# A helical minibinder on a cro/C1-type helix-turn-helix protein

The binder covers a surface of a bacterial HTH cro/C1-type domain-containing protein where aromatic and aliphatic side chains lie beside a run of acidic ones. All structures and binding outcomes here are computed, with no measured affinities behind them.

Target: MTTTDKHLPIHPGEILHEDFLDGFGITQNKLAVSIGVPPRRINEIVHGKRGITADTALRLAKYFGTSAQFWLNLQSHYDLDLAEDRVADQIAAITPLKSA

Starting binder: SEGEHERMIQRMIKDLFDELSGKYDNKTSLEIVEHKYRKAKERQKIVKEAAKDTGEPAILKPVLDFIQDQIIVASRLIGILEKKVAAD

Predicted starting complex, target first:
Amino acid sequence: MTTTDKHLPIHPGEILHEDFLDGFGITQNKLAVSIGVPPRRINEIVHGKRGITADTALRLAKYFGTSAQFWLNLQSHYDLDLAEDRVADQIAAITPLKSA
Amino acid sequence: SEGEHERMIQRMIKDLFDELSGKYDNKTSLEIVEHKYRKAKERQKIVKEAAKDTGEPAILKPVLDFIQDQIIVASRLIGILEKKVAAD
Repeated sequence: MTTTDKHLPIHPGEILHEDFLDGFGITQNKLAVSIGVPPRRINEIVHGKRGITADTALRLAKYFGTSAQFWLNLQSHYDLDLAEDRVADQIAAITPLKSA
Repeated sequence: SEGEHERMIQRMIKDLFDELSGKYDNKTSLEIVEHKYRKAKERQKIVKEAAKDTGEPAILKPVLDFIQDQIIVASRLIGILEKKVAAD
């Protein structure tokens, strides 16, 4: 990993935008109307300003035919990836229950 | 069909090349397409992992196919742009 090519975690909104909305030719407004949420919520998710909650995951799952867990897994992956750099020193200071 | 899919891929390559060449020189275009390639590969990995053990619903196949097409387009355009940069 080079110091100049920072690892930029992929927000679940990027997956939603690039691989679902664009992939199926669905606009943000169409999605918002279809799942009963304000268009601003979809826009904020797509731009990485808002995470996917359980409520949103259930709505996306119904609309797209995925599981809700799929969307929550995307969010969890992002949250962990983002946090690993931020808390690395704090985690390193933790002694495992059974250290070798 | 395979022939129709290949024509679609070629059209996507041409459209991306034309868009970039209208804005950037070949070296900058290459850097942009390399970035798009890496991002598409990462999204593919993440989607596959997120779907694991959730029952891979039928809707995810066209999503993964779309990502794979983007990877193919970027990979081929990288090859084209590398030759153009080398000729500069």

The 88-residue binder presents its second and third helices to the target. Each variant is built on, and compared with, the best design so far. Binder residues are spelled out below, while three-letter names belong to the target.

## Glutamate 42 to asparagine, arginine 43 to valine, alanine 50 to glutamine, alanine 51 to glutamate

In helix 2, glutamate 42 touches Ile10, and arginine 43 forms salt bridges with Glu14 and Asp19. Both alanines rest on Phe70. The predicted verdict is a large loss. The binder shifts, valine 43 meets Ile15 and Phe70, and glutamine 50 hydrogen-bonds to Ser67 and Asn73. These contacts probably cannot replace the lost salt bridges, though no mutation is isolated.

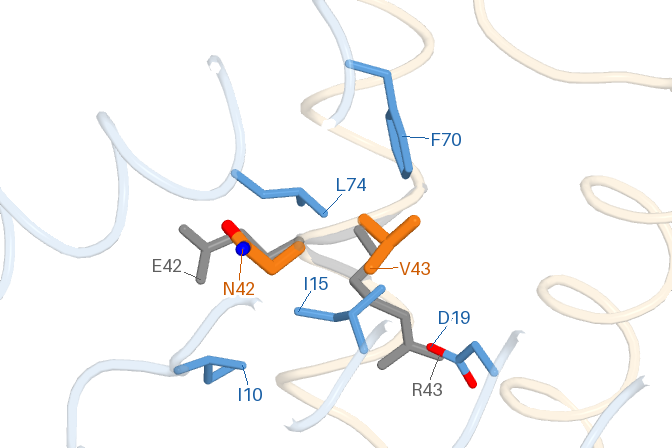
Arginine 43 to valine and glutamate 42 to asparagine, with the old binder overlaid on the new pose near Ile10, Ile15 and Asp19 (old side chains gray, new orange, target blue). These views use one predicted model apiece and draw its polar contacts as dashes; the text goes by what most predictions agree on, which may be fewer bonds.

## Lysine 39 to methionine, glutamate 42 to valine, glutamate 49 to threonine, phenylalanine 66 to tyrosine

Lysine 39 pairs with Glu14, glutamate 42 touches Ile10, glutamate 49 grazes His77, and phenylalanine 66 covers Gly23. Predicted affinity is essentially unaltered. Methionine and valine lie against Ile10, and tyrosine extends to Asp22. Added packing may offset the missing salt bridge.

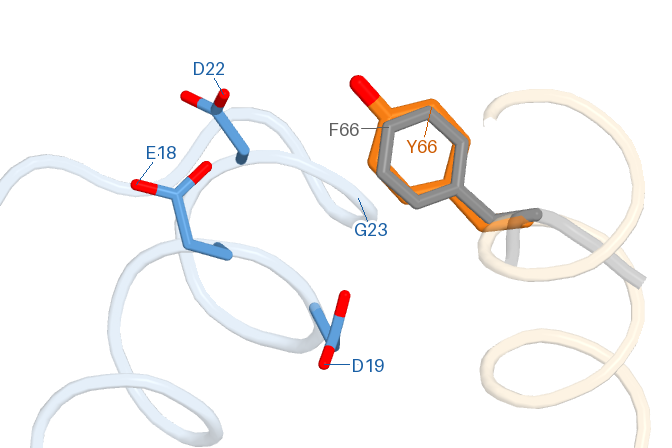
Phenylalanine 66 to tyrosine beside Asp22 and Gly23.

## Phenylalanine 66 to histidine

This helix 3 phenylalanine lies over Gly23. The variant should bind about as well as the best design so far. Histidine only brushes Glu18 and Gly23, suggesting that the original contact contributes little.

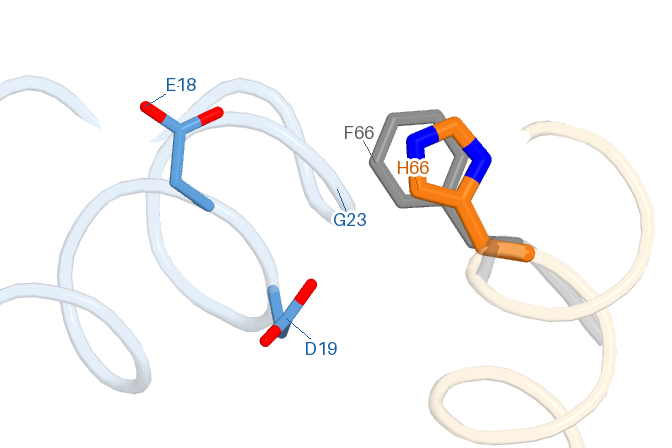
Phenylalanine 66 to histidine near Glu18 and Gly23.

## Valine 63 to alanine

Valine 63, in helix 3, nestles against Asp19, Phe20 and Phe24. The computed result is a loss. Alanine reaches only Phe20, probably leaving this aromatic patch underfilled.

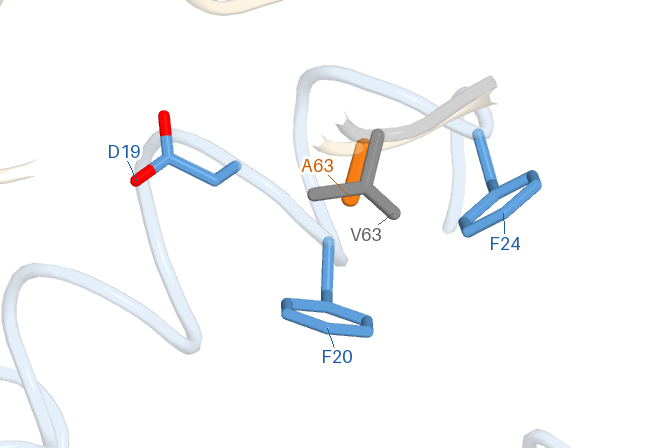
Valine 63 to alanine against Asp19, Phe20 and Phe24.

## Lysine 39 to arginine, glutamate 42 to leucine, arginine 43 to aspartate, leucine 60 to lysine

Lysine 39 and arginine 43 engage the target's acids, glutamate 42 touches Ile10, and leucine 60 meets Phe70. Predicted affinity is severely compromised, and no reliable binding arrangement emerges. Aspartate facing Glu14 and Asp19, or lysine against Phe70, could be responsible.

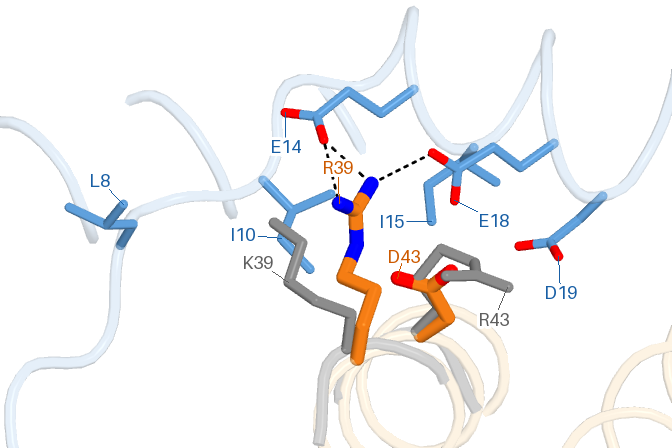
Arginine 43 to aspartate and lysine 39 to arginine near Glu14, Glu18 and Asp19.

## Phenylalanine 66 to tyrosine

The phenylalanine ring contacts only Gly23. This variant should bind more tightly, and it becomes the best design so far. Tyrosine keeps that contact and hydrogen-bonds to Asp22, while glutamine 70 bonds to Asp19. The hydroxyl's bond is the likely benefit, since it is absent from the earlier, neutral variant containing this tyrosine.

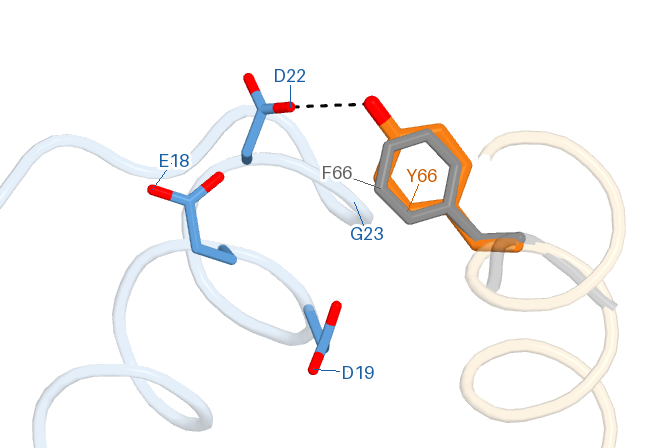
Phenylalanine 66 to tyrosine beside Asp19, Asp22 and Gly23.

## Lysine 39 to glutamate, glutamate 42 to valine, isoleucine 46 to glutamate, tyrosine 66 to phenylalanine

Lysine 39 pairs with Glu14, glutamate 42 touches Ile10, isoleucine 46 contacts Ile10, Ile15 and His77, and tyrosine 66 bonds to Asp22. The prediction is a large loss, with no dependable placement of the binder. Repulsion from Glu14, a charge among nonpolar groups and the missing hydroxyl may all contribute.

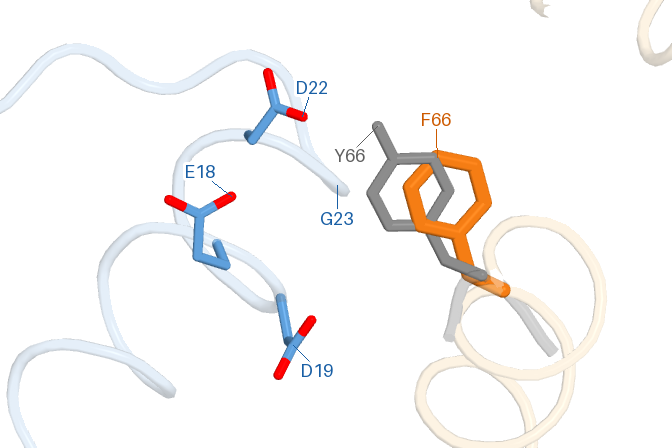
Tyrosine 66 to phenylalanine, overlaid on the earlier design's pose, near Asp22 and Gly23.

## Isoleucine 13 to threonine

Isoleucine 13 sits in helix 1, off the interface. Modelled affinity is about the same. Threonine also stays clear of the target.

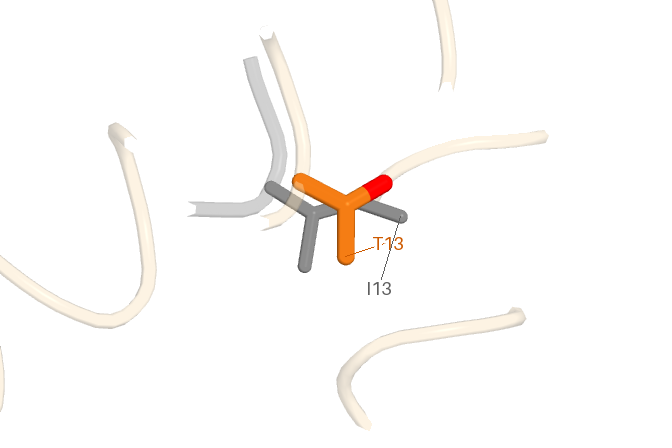
Isoleucine 13 to threonine, with no target residue nearby.

## Serine 29 to glutamine, glutamate 34 to glutamine, glutamine 70 to serine, lysine 83 to glycine

Only glutamine 70 engages the target, hydrogen-bonding to Asp19. The variant should roughly match the best design so far. That bond disappears and glutamate 42 gains one to His7, so the Asp19 bond seems dispensable or replaceable.

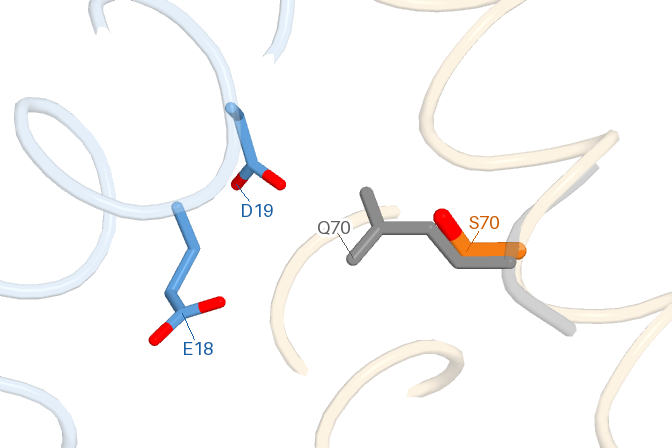
Glutamine 70 to serine near Glu18 and Asp19.

## Glutamate 34 to glutamine, lysine 39 to arginine, glutamine 70 to serine, isoleucine 72 to glutamate

Lysine 39 touches Ile10 and pairs with Glu14, and glutamine 70 bonds to Asp19; the other two make no lasting contact. The computed verdict is a gain, and all four mutations are carried forward. Arginine retains lysine's contacts and adds a hydrogen bond to the Leu8 backbone, as its branched guanidinium group allows. It is the only new residue touching the target, but no variant isolates its contribution.

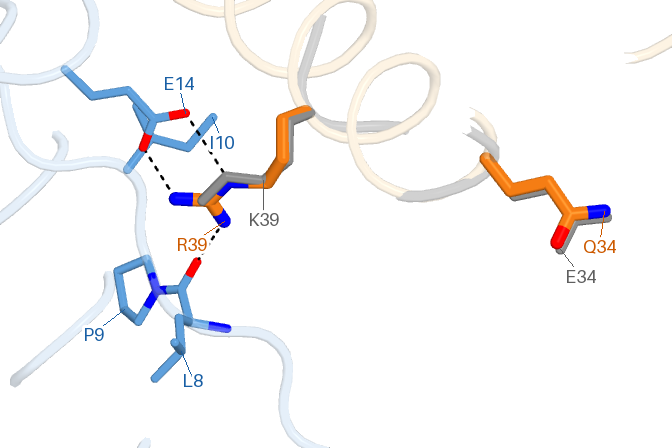
Lysine 39 to arginine and glutamate 34 to glutamine, shown with Leu8, Ile10 and Glu14.

## Glycine 79 to lysine

Glycine 79, late in helix 3, has no target partner. Predicted affinity is largely unaltered. Lysine finds no partner either.

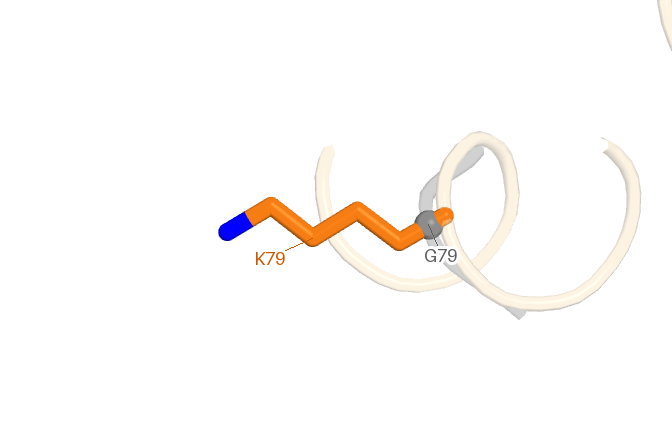
Glycine 79 to lysine, distant from the target.

## Valine 33 to alanine

Valine 33 lies in helix 2, outside the contact area. The variant should bind about equally well. Alanine likewise leaves the target untouched.

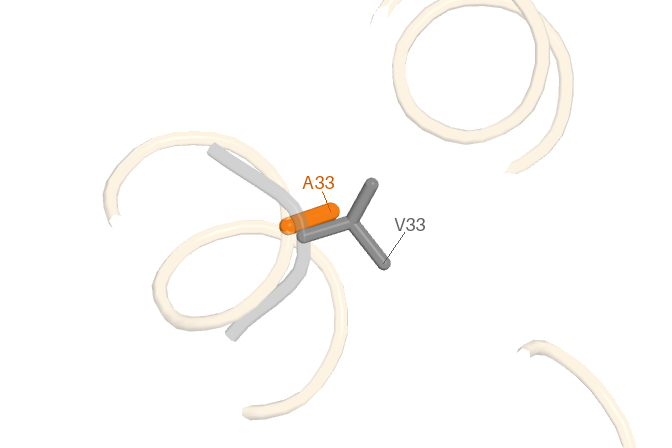
Valine 33 to alanine, with no target residue in range.

## Arginine 39 to glutamate, alanine 51 to glycine, isoleucine 59 to phenylalanine, proline 62 to arginine

Arginine 39 holds Leu8 and Glu14, alanine 51 meets Phe70, isoleucine 59 spans Phe24 and Phe64 through Thr66, and proline 62 touches Phe24. The modelled outcome is a loss. Glutamate 39 now faces the like-charged Glu14, glycine scarcely reaches Phe70, and tyrosine 66 releases Asp22. Together these plausibly outweigh phenylalanine 59's new contact with Phe20.

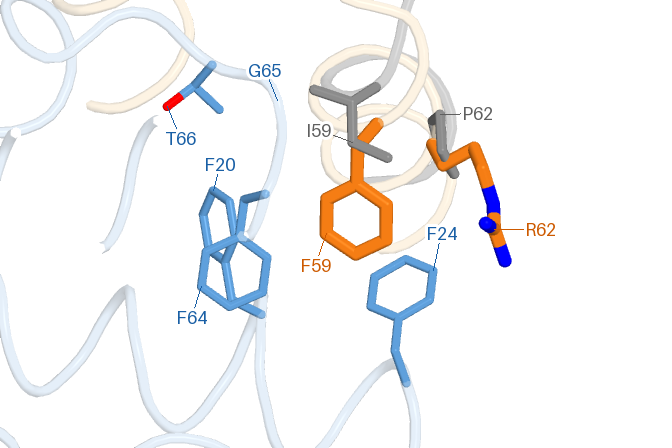
Isoleucine 59 to phenylalanine and proline 62 to arginine beside Phe20, Phe24 and Phe64.

## Alanine 58 to arginine

Alanine 58, early in helix 3, makes no steady contact. Computed affinity stays about level. Even the much longer arginine does not engage the target.

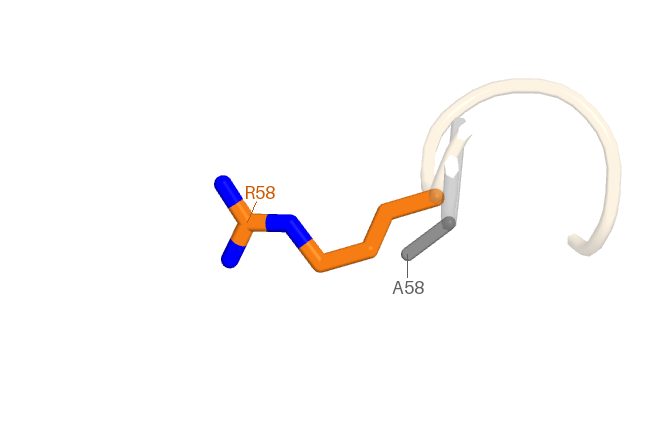
Alanine 58 to arginine, away from the target.

## Alanine 50 to lysine

Alanine 50 fits against Phe70, Asn73 and Leu74, with a backbone hydrogen bond to Asn73. The variant should bind far less tightly. No credible complex is obtained, probably because this close approach leaves no room for a long, charged side chain.

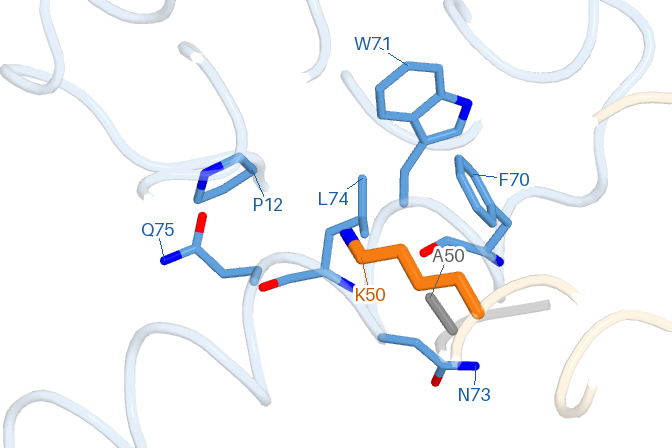
Alanine 50 to lysine, overlaid on the earlier design's pose, near Phe70, Asn73 and Leu74.

## Isoleucine 59 to valine, lysine 61 to arginine, tyrosine 66 to histidine, arginine 76 to lysine

Isoleucine 59 lies on Phe24 and Phe64 through Thr66, and tyrosine 66 bonds to Asp22; the basic residues have no partners. The predicted verdict is neutral. Valine keeps both aromatic contacts, and histidine now hydrogen-bonds to Asp22 and the Glu18 backbone, apparently standing in for tyrosine.

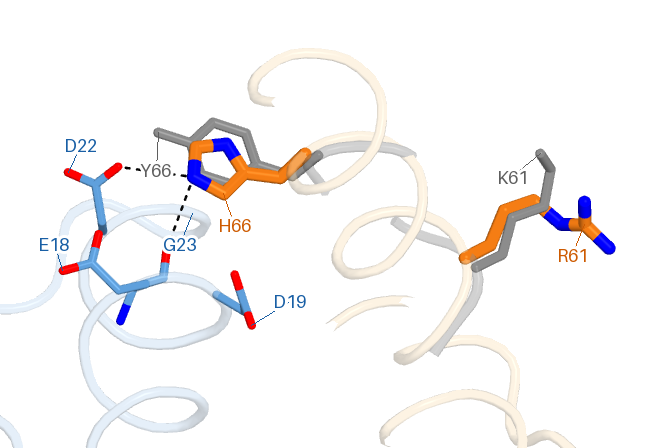
Tyrosine 66 to histidine and lysine 61 to arginine, shown with Glu18, Asp22 and Gly23.

## Lysine 48 to alanine

Lysine 48, in helix 2, has no persistent target contact. Expected affinity is practically unaltered. Alanine has none either, so the charge appears unnecessary.

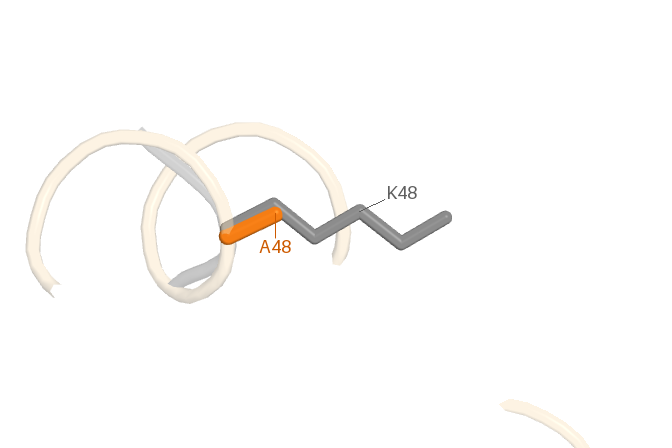
Lysine 48 to alanine, with no neighboring target residue.

## Arginine 39 to tyrosine, arginine 43 to histidine, alanine 50 to isoleucine, isoleucine 67 to asparagine

Both arginines pair with Glu14, and arginine 43 also with Asp19. Alanine 50 abuts Phe70 and Asn73, and isoleucine 67 touches Asp19. The variant should bind much less tightly. Histidine and asparagine supply hydrogen bonds, but the salt bridges vanish, as does tyrosine 66's bond to Asp22. Isoleucine 50 reaches His77 but loses the Asn73 hydrogen bond. Lost charge pairing and crowding are both plausible causes.

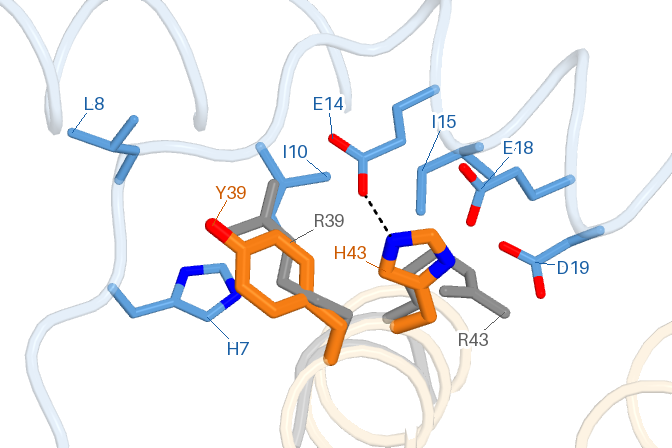
Arginine 43 to histidine and arginine 39 to tyrosine near Glu14, Glu18 and Asp19.

## What the target asks of a binder

The best design overall combines phenylalanine 66 to tyrosine, glutamate 34 to glutamine, lysine 39 to arginine, glutamine 70 to serine and isoleucine 72 to glutamate. It is predicted to bind more tightly than the starting design, through a confidently modelled interface.

Final binder: SEGEHERMIQRMIKDLFDELSGKYDNKTSLEIVQHKYRRAKERQKIVKEAAKDTGEPAILKPVLDYIQDSIEVASRLIGILEKKVAAD

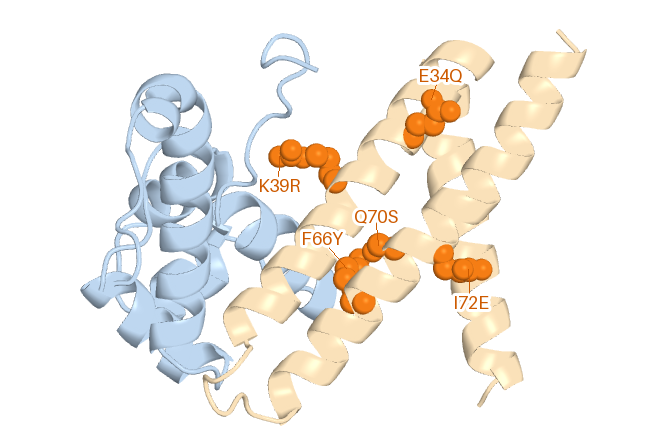
The final complex, with the target pale blue, the binder pale orange and side chains that differ from the start as orange spheres.

The predictions favor arginines at binder positions 39 and 43, facing Glu14 and Asp19, although neither position is tested alone. At position 66 they favor a ring that hydrogen-bonds to Asp22: tyrosine, or histidine when it makes that bond.

Nonpolar residues carry the rest. Positions 46 and 47 cover Ile15, positions 47, 51 and 60 meet Phe70, and position 59 lies on Phe24 and Phe64. The models prefer valine to alanine at 63, against Phe20 and Phe24, and a small alanine at 50, where every larger replacement belongs to a variant predicted to be much weaker.

They disfavor acids at 39 and 43, and charges at the packed positions 46, 50 and 60, though only lysine 50 is tested singly. Single mutations away from the interface make little predicted difference.